# Swaps in a minibinder for a DUF4352 domain-containing protein

The target is a DUF4352 domain-containing protein from a Gemmatimonadota bacterium.

Target sequence: MGDPPSAVGEPVDVTGRIELVNDPGAYDAETRVLDLWIRLKNVSAAPIAGPVEVEIRKFGSGMDDTFAEFAPEVLNADNGARGPGARFVYDEALGTEGVLPPGGVSGAMLWRFRLAEPIRVPNLHVYVTGREVP

Starting binder: NEEKEFENLLRYYINFFLSLQSARLSAEQKVEASMDFLDKTKFPSEELMKDVFENFLDDIMESAPDEKEREKLSKRLYKFFEKKIEERR

The predicted pose of the binder on its target:
């Protein structure tokens, strides 16, 4: 029997180490579909190992339930969630190394939303996990 | 045109707001940045400007450490917003 399994690869909170970079996107007024192309930038001094997962924790104004009905619907989350809890997994976007080095920027992933009527500006709060590199 | 202006607003606002979430700014720093955004951004309508303001206000309510600072910063942001709305009209 070998040594006990390492804690390497357990996800940790890297929200404060990641800056979201928004490439040009698109909005279709007829369908109210908003496309955002989002890259991850590691703004910390240490590498972040993938997969790096972004969870949308909240959107809309954040006021009580009176604004919940104006929240956008997430159309293409990797976990199939359509509201809070929607997750986008940056794996292939980290390249063949699967690591986001200090100052490194990932490939873009599409975040697609349908906006409610009346149209409100989305208020996105995110939580990001990744893994430490020894 | 109006659709392009709306697309620009959405793109710029979301990038700004996501940056605010990444940065570990104090509530006061968030108010400063938010006022700057409201000042520099061309809004397609008063309604959308109000939406953005309400999102900023909500963020301060979550970020401020105590009631005294929350009230102080909220009043400052609200007063600035009223000024910007008046200028638009």
């Amino acid at each position: 029997m070998g040594d006990p399994p390492s804690a390497v690869g357990e996800p940790v909170d890297v929200t404060g180490r990641i800056e979201l970079v928004n490439d040009p996107g698109a909005y279709d007024a007829e369908t109210r579909v908003l496309d955002l192309w989002i890259r991850l930038k590691n703004v910390s001094a240490a590498p972040i190992a993938g997969p790096v997962e972004v969870e949308i924790r909240k959107f809309g104004s954040g006021m009580d339930d009176t604004f919940a009905e104006f929240a956008p619907e997430v159309l293409n989350a990797d976990n199939g969630a359509r509201g809070p809890g929607a997750r986008f997994v940056y794996d292939e976007a980290l390249g063949t190394e699967g690591v986001l080095p200090p100052g490194g920027v990932s490939g873009a992933m599409l975040w697609r939303f349908r906006l409610a009527e009346p149209i409100r500006v989305p208020n996105l709060h995110v939580y990001v996990t990744g893994r430490e590199v020894p | 045109n109006e659709e392009k202006e709306f697309e620009n607003l959405l793109r710029y606002y979301i990038n700004f707001f996501l940056s605010l979430q990444s940065a570990r700014l104090s509530a006061e720093q968030k108010v400063e940045a938010s006022m700057d955004f409201l000042d520099k951004t061309k809004f397609p309508s008063e309604e959308l400007m109000k939406d953005v303001f309400e999102n900023f206000l909500d963020d301060i309510m979550e970020s401020a450490p105590d009631e005294k600072e929350r009230e102080k910063l909220s009043k400052r942001l609200y007063k600035f917003f009223e000024k910007k709305i008046e200028e638009r009209r």

None of these binders was made or assayed, so every structure and binding effect is a computed prediction.

1. Binder Arg11, in helix 1, hydrogen-bonds through its backbone to target Asn22. How does predicted binding shift, if at all, with Arg11Phe?

Result: Sharply upward, and this mutant becomes the parent sequence. The ring lies against target Gly25, Ala26, Tyr27, Leu34 and Leu36, a largely nonpolar patch that probably suits it better than a charged side chain.

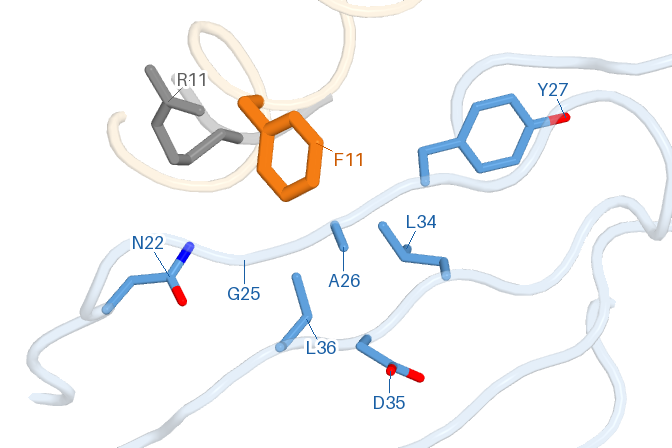
Arg11Phe near target Tyr27, Leu34 and Leu36, with the old side chain gray, the new one orange and target residues blue. These views use one predicted model apiece and draw its polar contacts as dashes; the text goes by what most predictions agree on, which may be fewer bonds.

2. Binder Phe11 covers that patch, while binder Asp58, in helix 3, forms a salt bridge with target Lys58 and contacts target Met63 and Asn123. Which direction does predicted binding move with Phe11Tyr/Asp58Phe?

Result: Steeply downward. Tyr11 makes no lasting contact, and Phe58 rests on target Lys58 and His125 without a salt bridge. Either a poorly accommodated hydroxyl or the missing charge could be responsible.

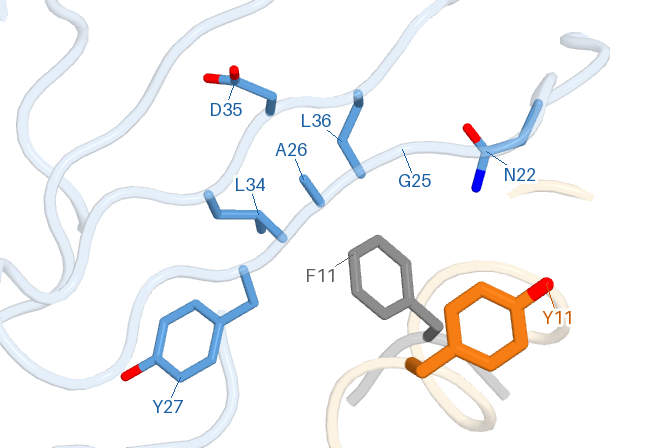
Phe11Tyr near target Tyr27, Leu34 and Leu36.

3. Binder Gln21 grazes target Leu124 and His125. Binder Asp51 pairs with target Arg120 and hydrogen-bonds to the target's Val121 backbone. Is predicted binding worse or better with Gln21Asn/Asp51Asn?

Result: Much better, and both swaps enter the parent sequence. Asn21 has no stable contact. Asn51 gives up the salt bridge but keeps the backbone bond, and binder Phe6, Leu9 and Leu10 gain contact with target Val121. A neutral amide may suit this nonpolar neighborhood, though neither swap appears alone.

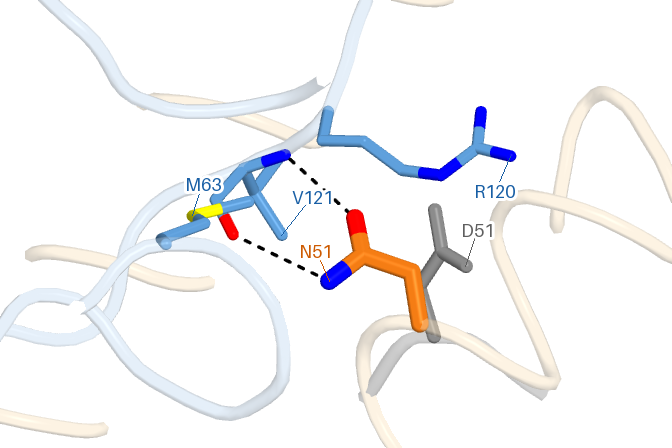
Asp51Asn near target Arg120 and Val121.

4. Binder Asn15 hydrogen-bonds to target Asn22, while binder Lys72, in helix 4, is off the interface. Predict the consequence of Asn15Ser/Lys72Glu for target engagement.

Result: Weaker engagement is expected. Ser15 only brushes target Asn22, perhaps being too short to keep the bond. Glu72 remains out of contact.

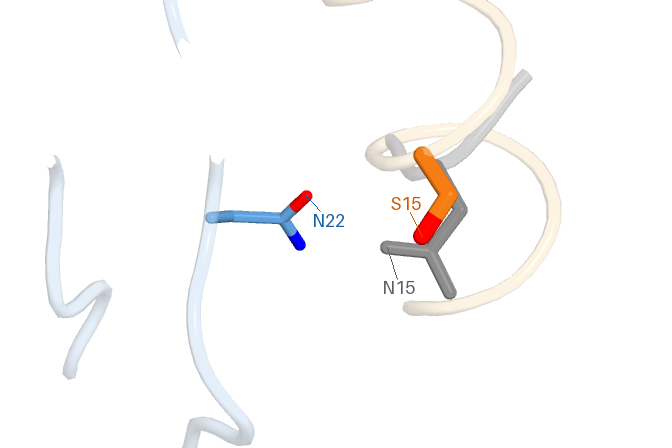
Asn15Ser near target Asn22.

5. Binder loop residue Arg24 hydrogen-bonds to the target's Gly16 backbone, and binder Asp59 to target Asn123 and His125. Say we introduce Arg24Glu/Asp59Leu: gain, loss, or no real change in predicted binding?

Result: Loss. Glu24 disengages, and Leu59 scarcely reaches target His125. An acid near target Glu19 may be unwelcome, as may leucine beside polar partners.

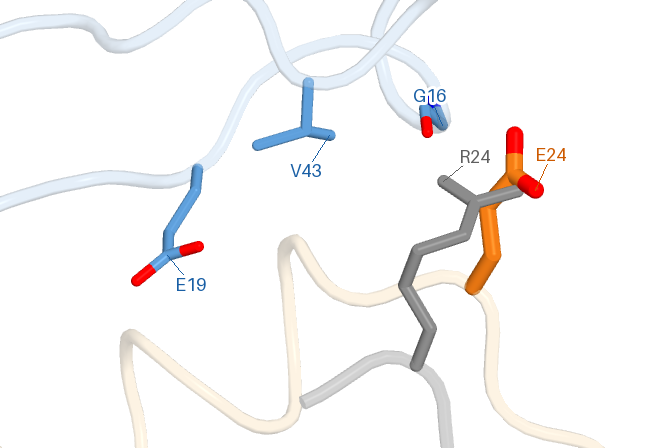
Arg24Glu near target Gly16, Glu19 and Val43.

6. Binder Asn55 hydrogen-bonds to the target's Val121 backbone and to target Asn123. How does modelled binding shift with Asn55Leu?

Result: Downward. Leucine sits against target Val121, Pro122 and Asn123, but both bonds disappear. Nonpolar contact apparently cannot replace an amide that satisfies the target's backbone.

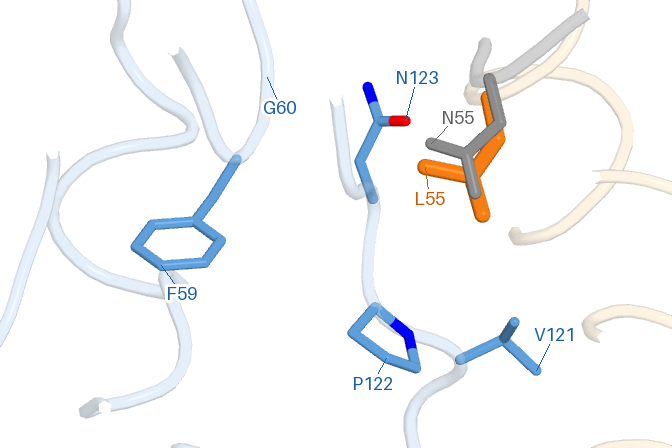
Asn55Leu near target Val121, Pro122 and Asn123.

7. Binder Glu7 leans on target Tyr27, binder Ala23 skims target Glu19, and binder Glu62 forms salt bridges with target Arg57 and Lys58. Which way does predicted binding move with Glu7Lys/Ala23His/Glu62Arg?

Result: Far downward. Lys7 hardly meets target Tyr27, and His23 finds no partner. Arg62 puts positive charge beside target Lys58, so repulsion plausibly contributes.

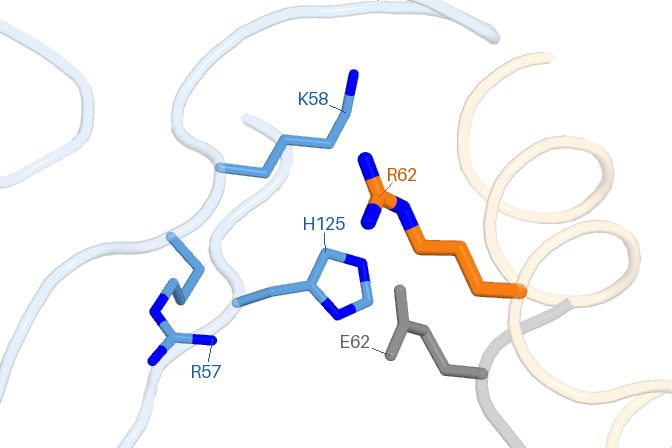
Glu62Arg near target Arg57, Lys58 and His125.

8. Binder Tyr13 touches target Val121 and hydrogen-bonds to target Asn123. Binder Ile14 meets target Leu36, and binder Ser22 meets target Glu19. Is predicted binding worse or better with Tyr13Phe/Ile14Trp/Ser22Arg?

Result: Much worse, with no reliable placement of the binder to read contacts from. Removing a hydroxyl or crowding the interface with larger side chains could each be to blame.

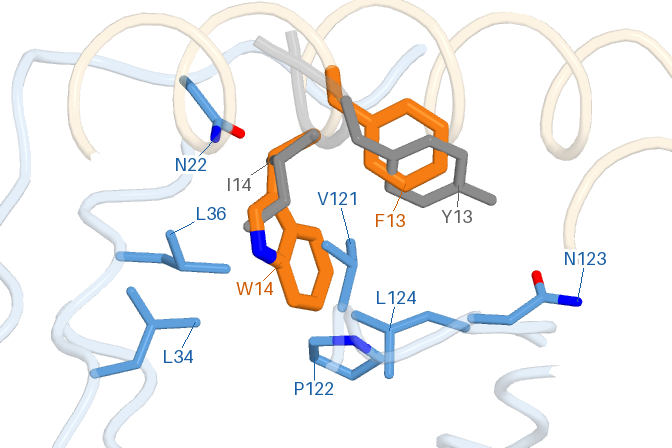
Ile14Trp and Tyr13Phe near target Leu36, Val121 and Asn123.

9. Binder Leu10 contacts target Tyr27, Leu34 and Val121, binder Phe11 covers the adjoining patch, and binder Glu62 pairs with target Arg57 and Lys58. What would Leu10Val/Phe11Val/Glu62His do to target engagement?

Result: Much weaker engagement is predicted. Neither valine reaches target Leu34, Val10 also loses target Val121, and His62 retains only target His125. Underfilled space and missing salt bridges probably both cost.

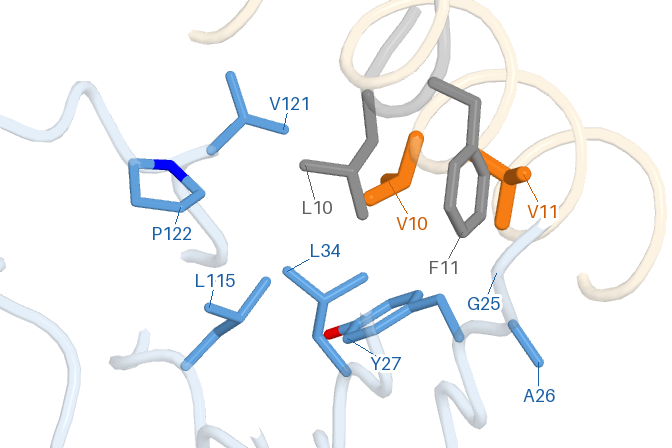
Phe11Val and Leu10Val near target Tyr27, Leu34 and Val121.

10. Binder Ile14 rests on target Leu36, and binder Leu18 on target Leu20 and Asn22. With Ile14Trp/Leu18Tyr, should we expect a gain, a loss, or no real change in binding?

Result: A large predicted loss. Both rings reach target Leu124, but binder Phe11 loses target Tyr27 and binder Asn15 loses its bond to target Asn22. The added bulk may unseat helix 1.

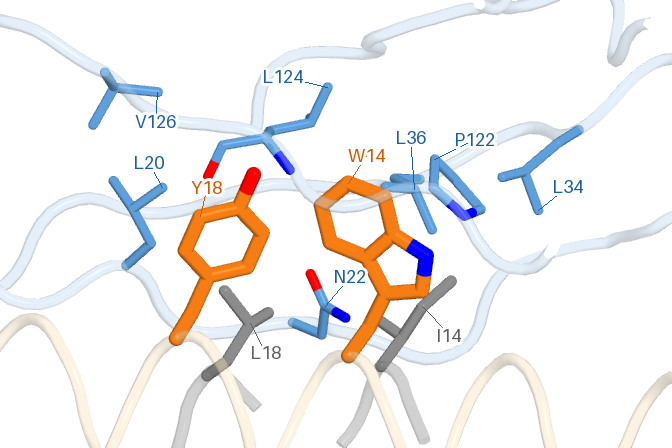
Ile14Trp and Leu18Tyr near target Leu20, Leu36 and Leu124.

11. Binder Phe6 nestles among target Tyr27, Leu115 and Ile119 through Val121. Binder Phe17 spans target Asn123 through His125, and binder Leu18 touches target Leu20 and Asn22. How does computed binding shift with Phe6Met/Phe17Gly/Leu18Phe?

Result: Strongly downward. Met6 keeps only target Tyr27, and Gly17 loses contact, although Phe18 adds target Ile38 and Leu124. The lost aromatic surfaces likely matter, and glycine may also loosen the helix.

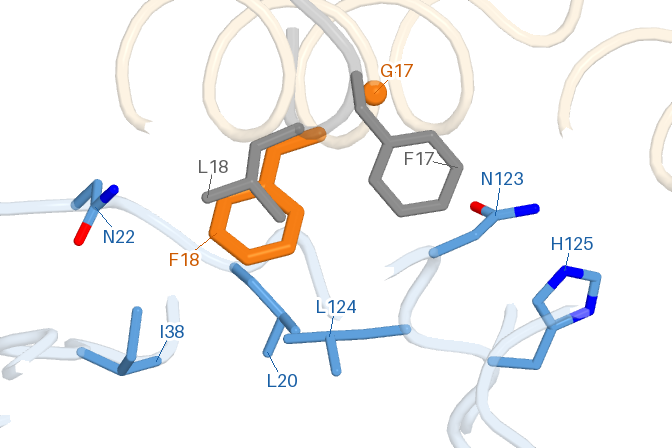
Leu18Phe and Phe17Gly near target Leu20, Ile38, Leu124 and His125.

12. Binder Asp59 hydrogen-bonds to target Asn123 and His125, while binder Ser63 and Lys72 have no regular partners. Which direction does predicted binding move with Asp59Thr/Ser63Ala/Lys72Glu?

Result: Upward, and all three join the parent sequence. Thr59 merely grazes target His125, and the other two remain out of contact, so their own contacts do not explain the gain. A subtle reseating may help: binder Tyr13 trades its bond to target Asn123 for the target's Pro122 backbone, and binder Ile14 reaches target Leu34.

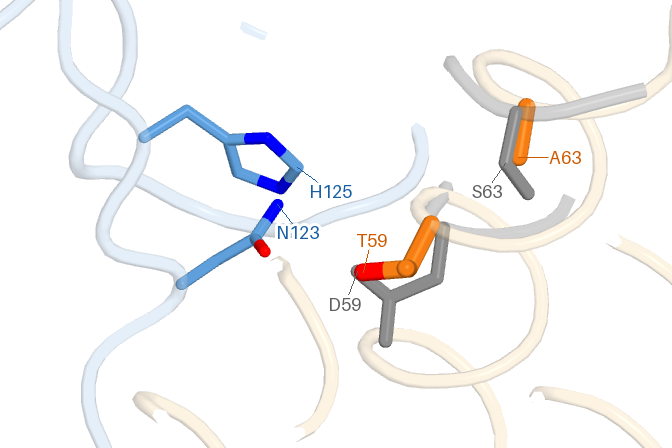
Asp59Thr and Ser63Ala near target Asn123 and His125.

13. Binder Glu7 touches target Tyr27, and binder Phe11 covers target Gly25 through Tyr27 and Leu34. Is predicted binding worse or better with Glu7Gln/Phe11Arg?

Result: Far worse. Gln7 adds a hydrogen bond to the target's Tyr27 backbone, but Arg11 only skims target Gly25. Given the first mutant, vacating the nonpolar patch is the likely cause.

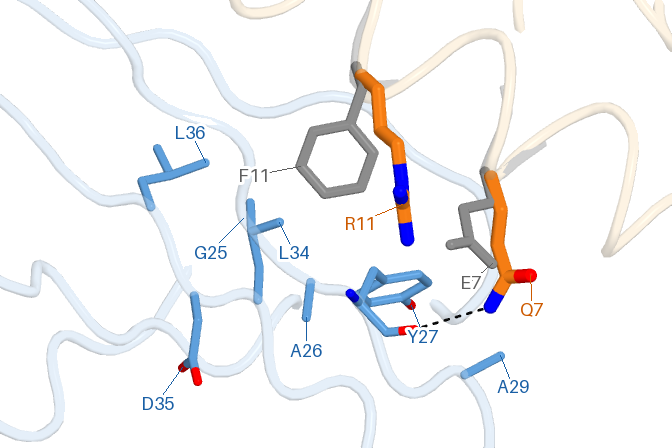
Phe11Arg and Glu7Gln near target Gly25, Tyr27 and Leu34.

14. Binder Ser22, in the loop after helix 1, hydrogen-bonds to target Glu19. Predict the consequence of Ser22Asn for target engagement.

Result: Probably weaker engagement. Asn22 of the binder bonds to the target's Leu20 backbone instead. Binder Ala23 loses target Gly16, and binder Arg24 loses its salt bridge with target Glu19, suggesting that the larger residue displaces the loop.

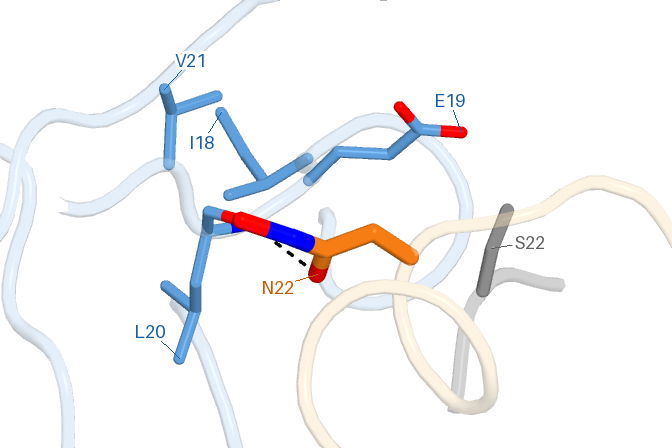
Ser22Asn near target Glu19 and Leu20.

15. Binder Glu54 lightly touches target Ser61 through Met63, and binder Leu57 rests on target Met63. Suppose we make Glu54Gln/Leu57Ile: gain, loss, or no real change in modelled binding?

Result: A large loss. Gln54 meets target Met63 while Ile57 lets go of it. Binder Asn55 loses its bond to the target's Gly62 backbone, and binder Asp58 its salt bridge with target Lys58. Helix 3 may sit differently against this target loop.

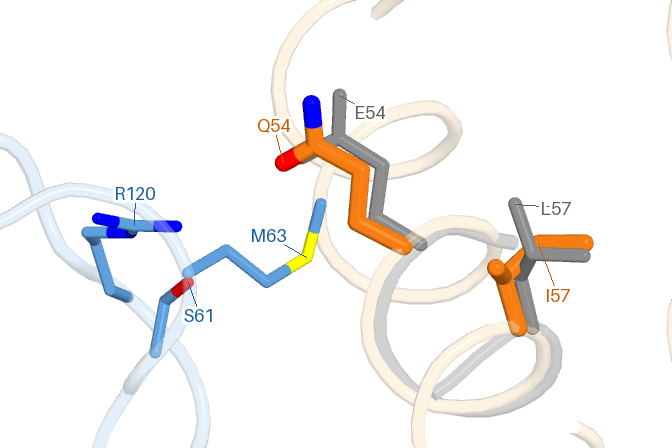
Glu54Gln and Leu57Ile near target Ser61, Met63 and Arg120.

16. Binder Lys4 is off the interface, and binder Asn21 brushes target Leu124 and His125. How does predicted binding shift, if at all, with Lys4Glu/Asn21Gln?

Result: It stays about level, and the parent sequence is retained. Glu4 finds no partner, and Gln21 is as marginal as asparagine. This hints that Asp51Asn drove the third mutant's gain.

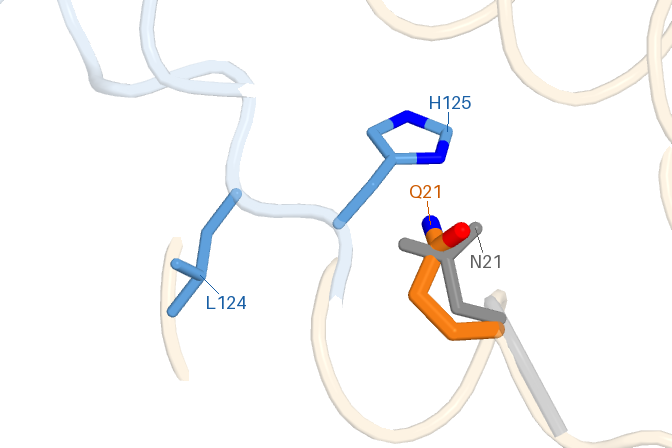
Asn21Gln near target Leu124 and His125.

The best design is mutant 12, carrying Arg11Phe/Gln21Asn/Asp51Asn/Asp59Thr/Ser63Ala/Lys72Glu. It is predicted to bind far better than the starting binder, with a confidently modelled interface.

Final binder: NEEKEFENLLFYYINFFLSLNSARLSAEQKVEASMDFLDKTKFPSEELMKNVFENFLDTIMEAAPDEKEREELSKRLYKFFEKKIEERR

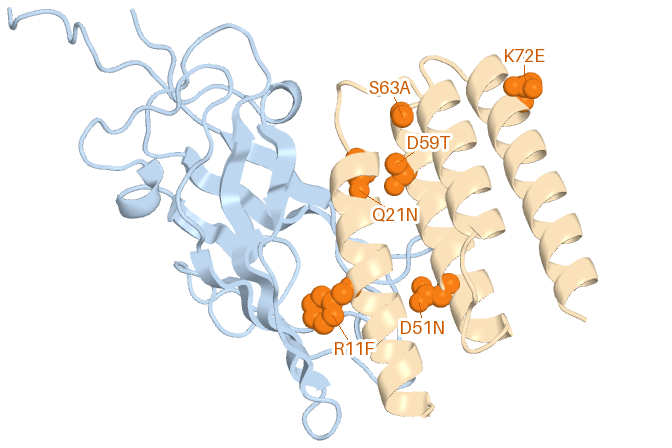
The final complex, with the target pale blue, the binder pale orange and side chains that differ from the start as orange spheres.

The predictions favor a well-fitted nonpolar face on helix 1. The clearest case is binder Phe11 over target Gly25 through Tyr27 and Leu34, supported by binder Phe6, Leu10, Ile14, Phe17 and Leu18. Around that face they favor polar partners: binder Tyr13 for the target's Pro122 backbone, binder Asn51 and Asn55 for its Val121 backbone, binder Asn15 for target Asn22, and binder Ser22 and Arg24 for target Glu19. Helix 3 is best left with Leu57 against target Met63 and acids at 58 and 62 facing the target's basic Arg57 and Lys58 region.

Single swaps argue against arginine at binder position 11, leucine at 55 and asparagine at 22. Combined swaps suggest, less firmly, avoiding tyrosine at 11, smaller residues at 6, 10, 11 and 17, bulky rings at 14 and 18, and positive charge at 62.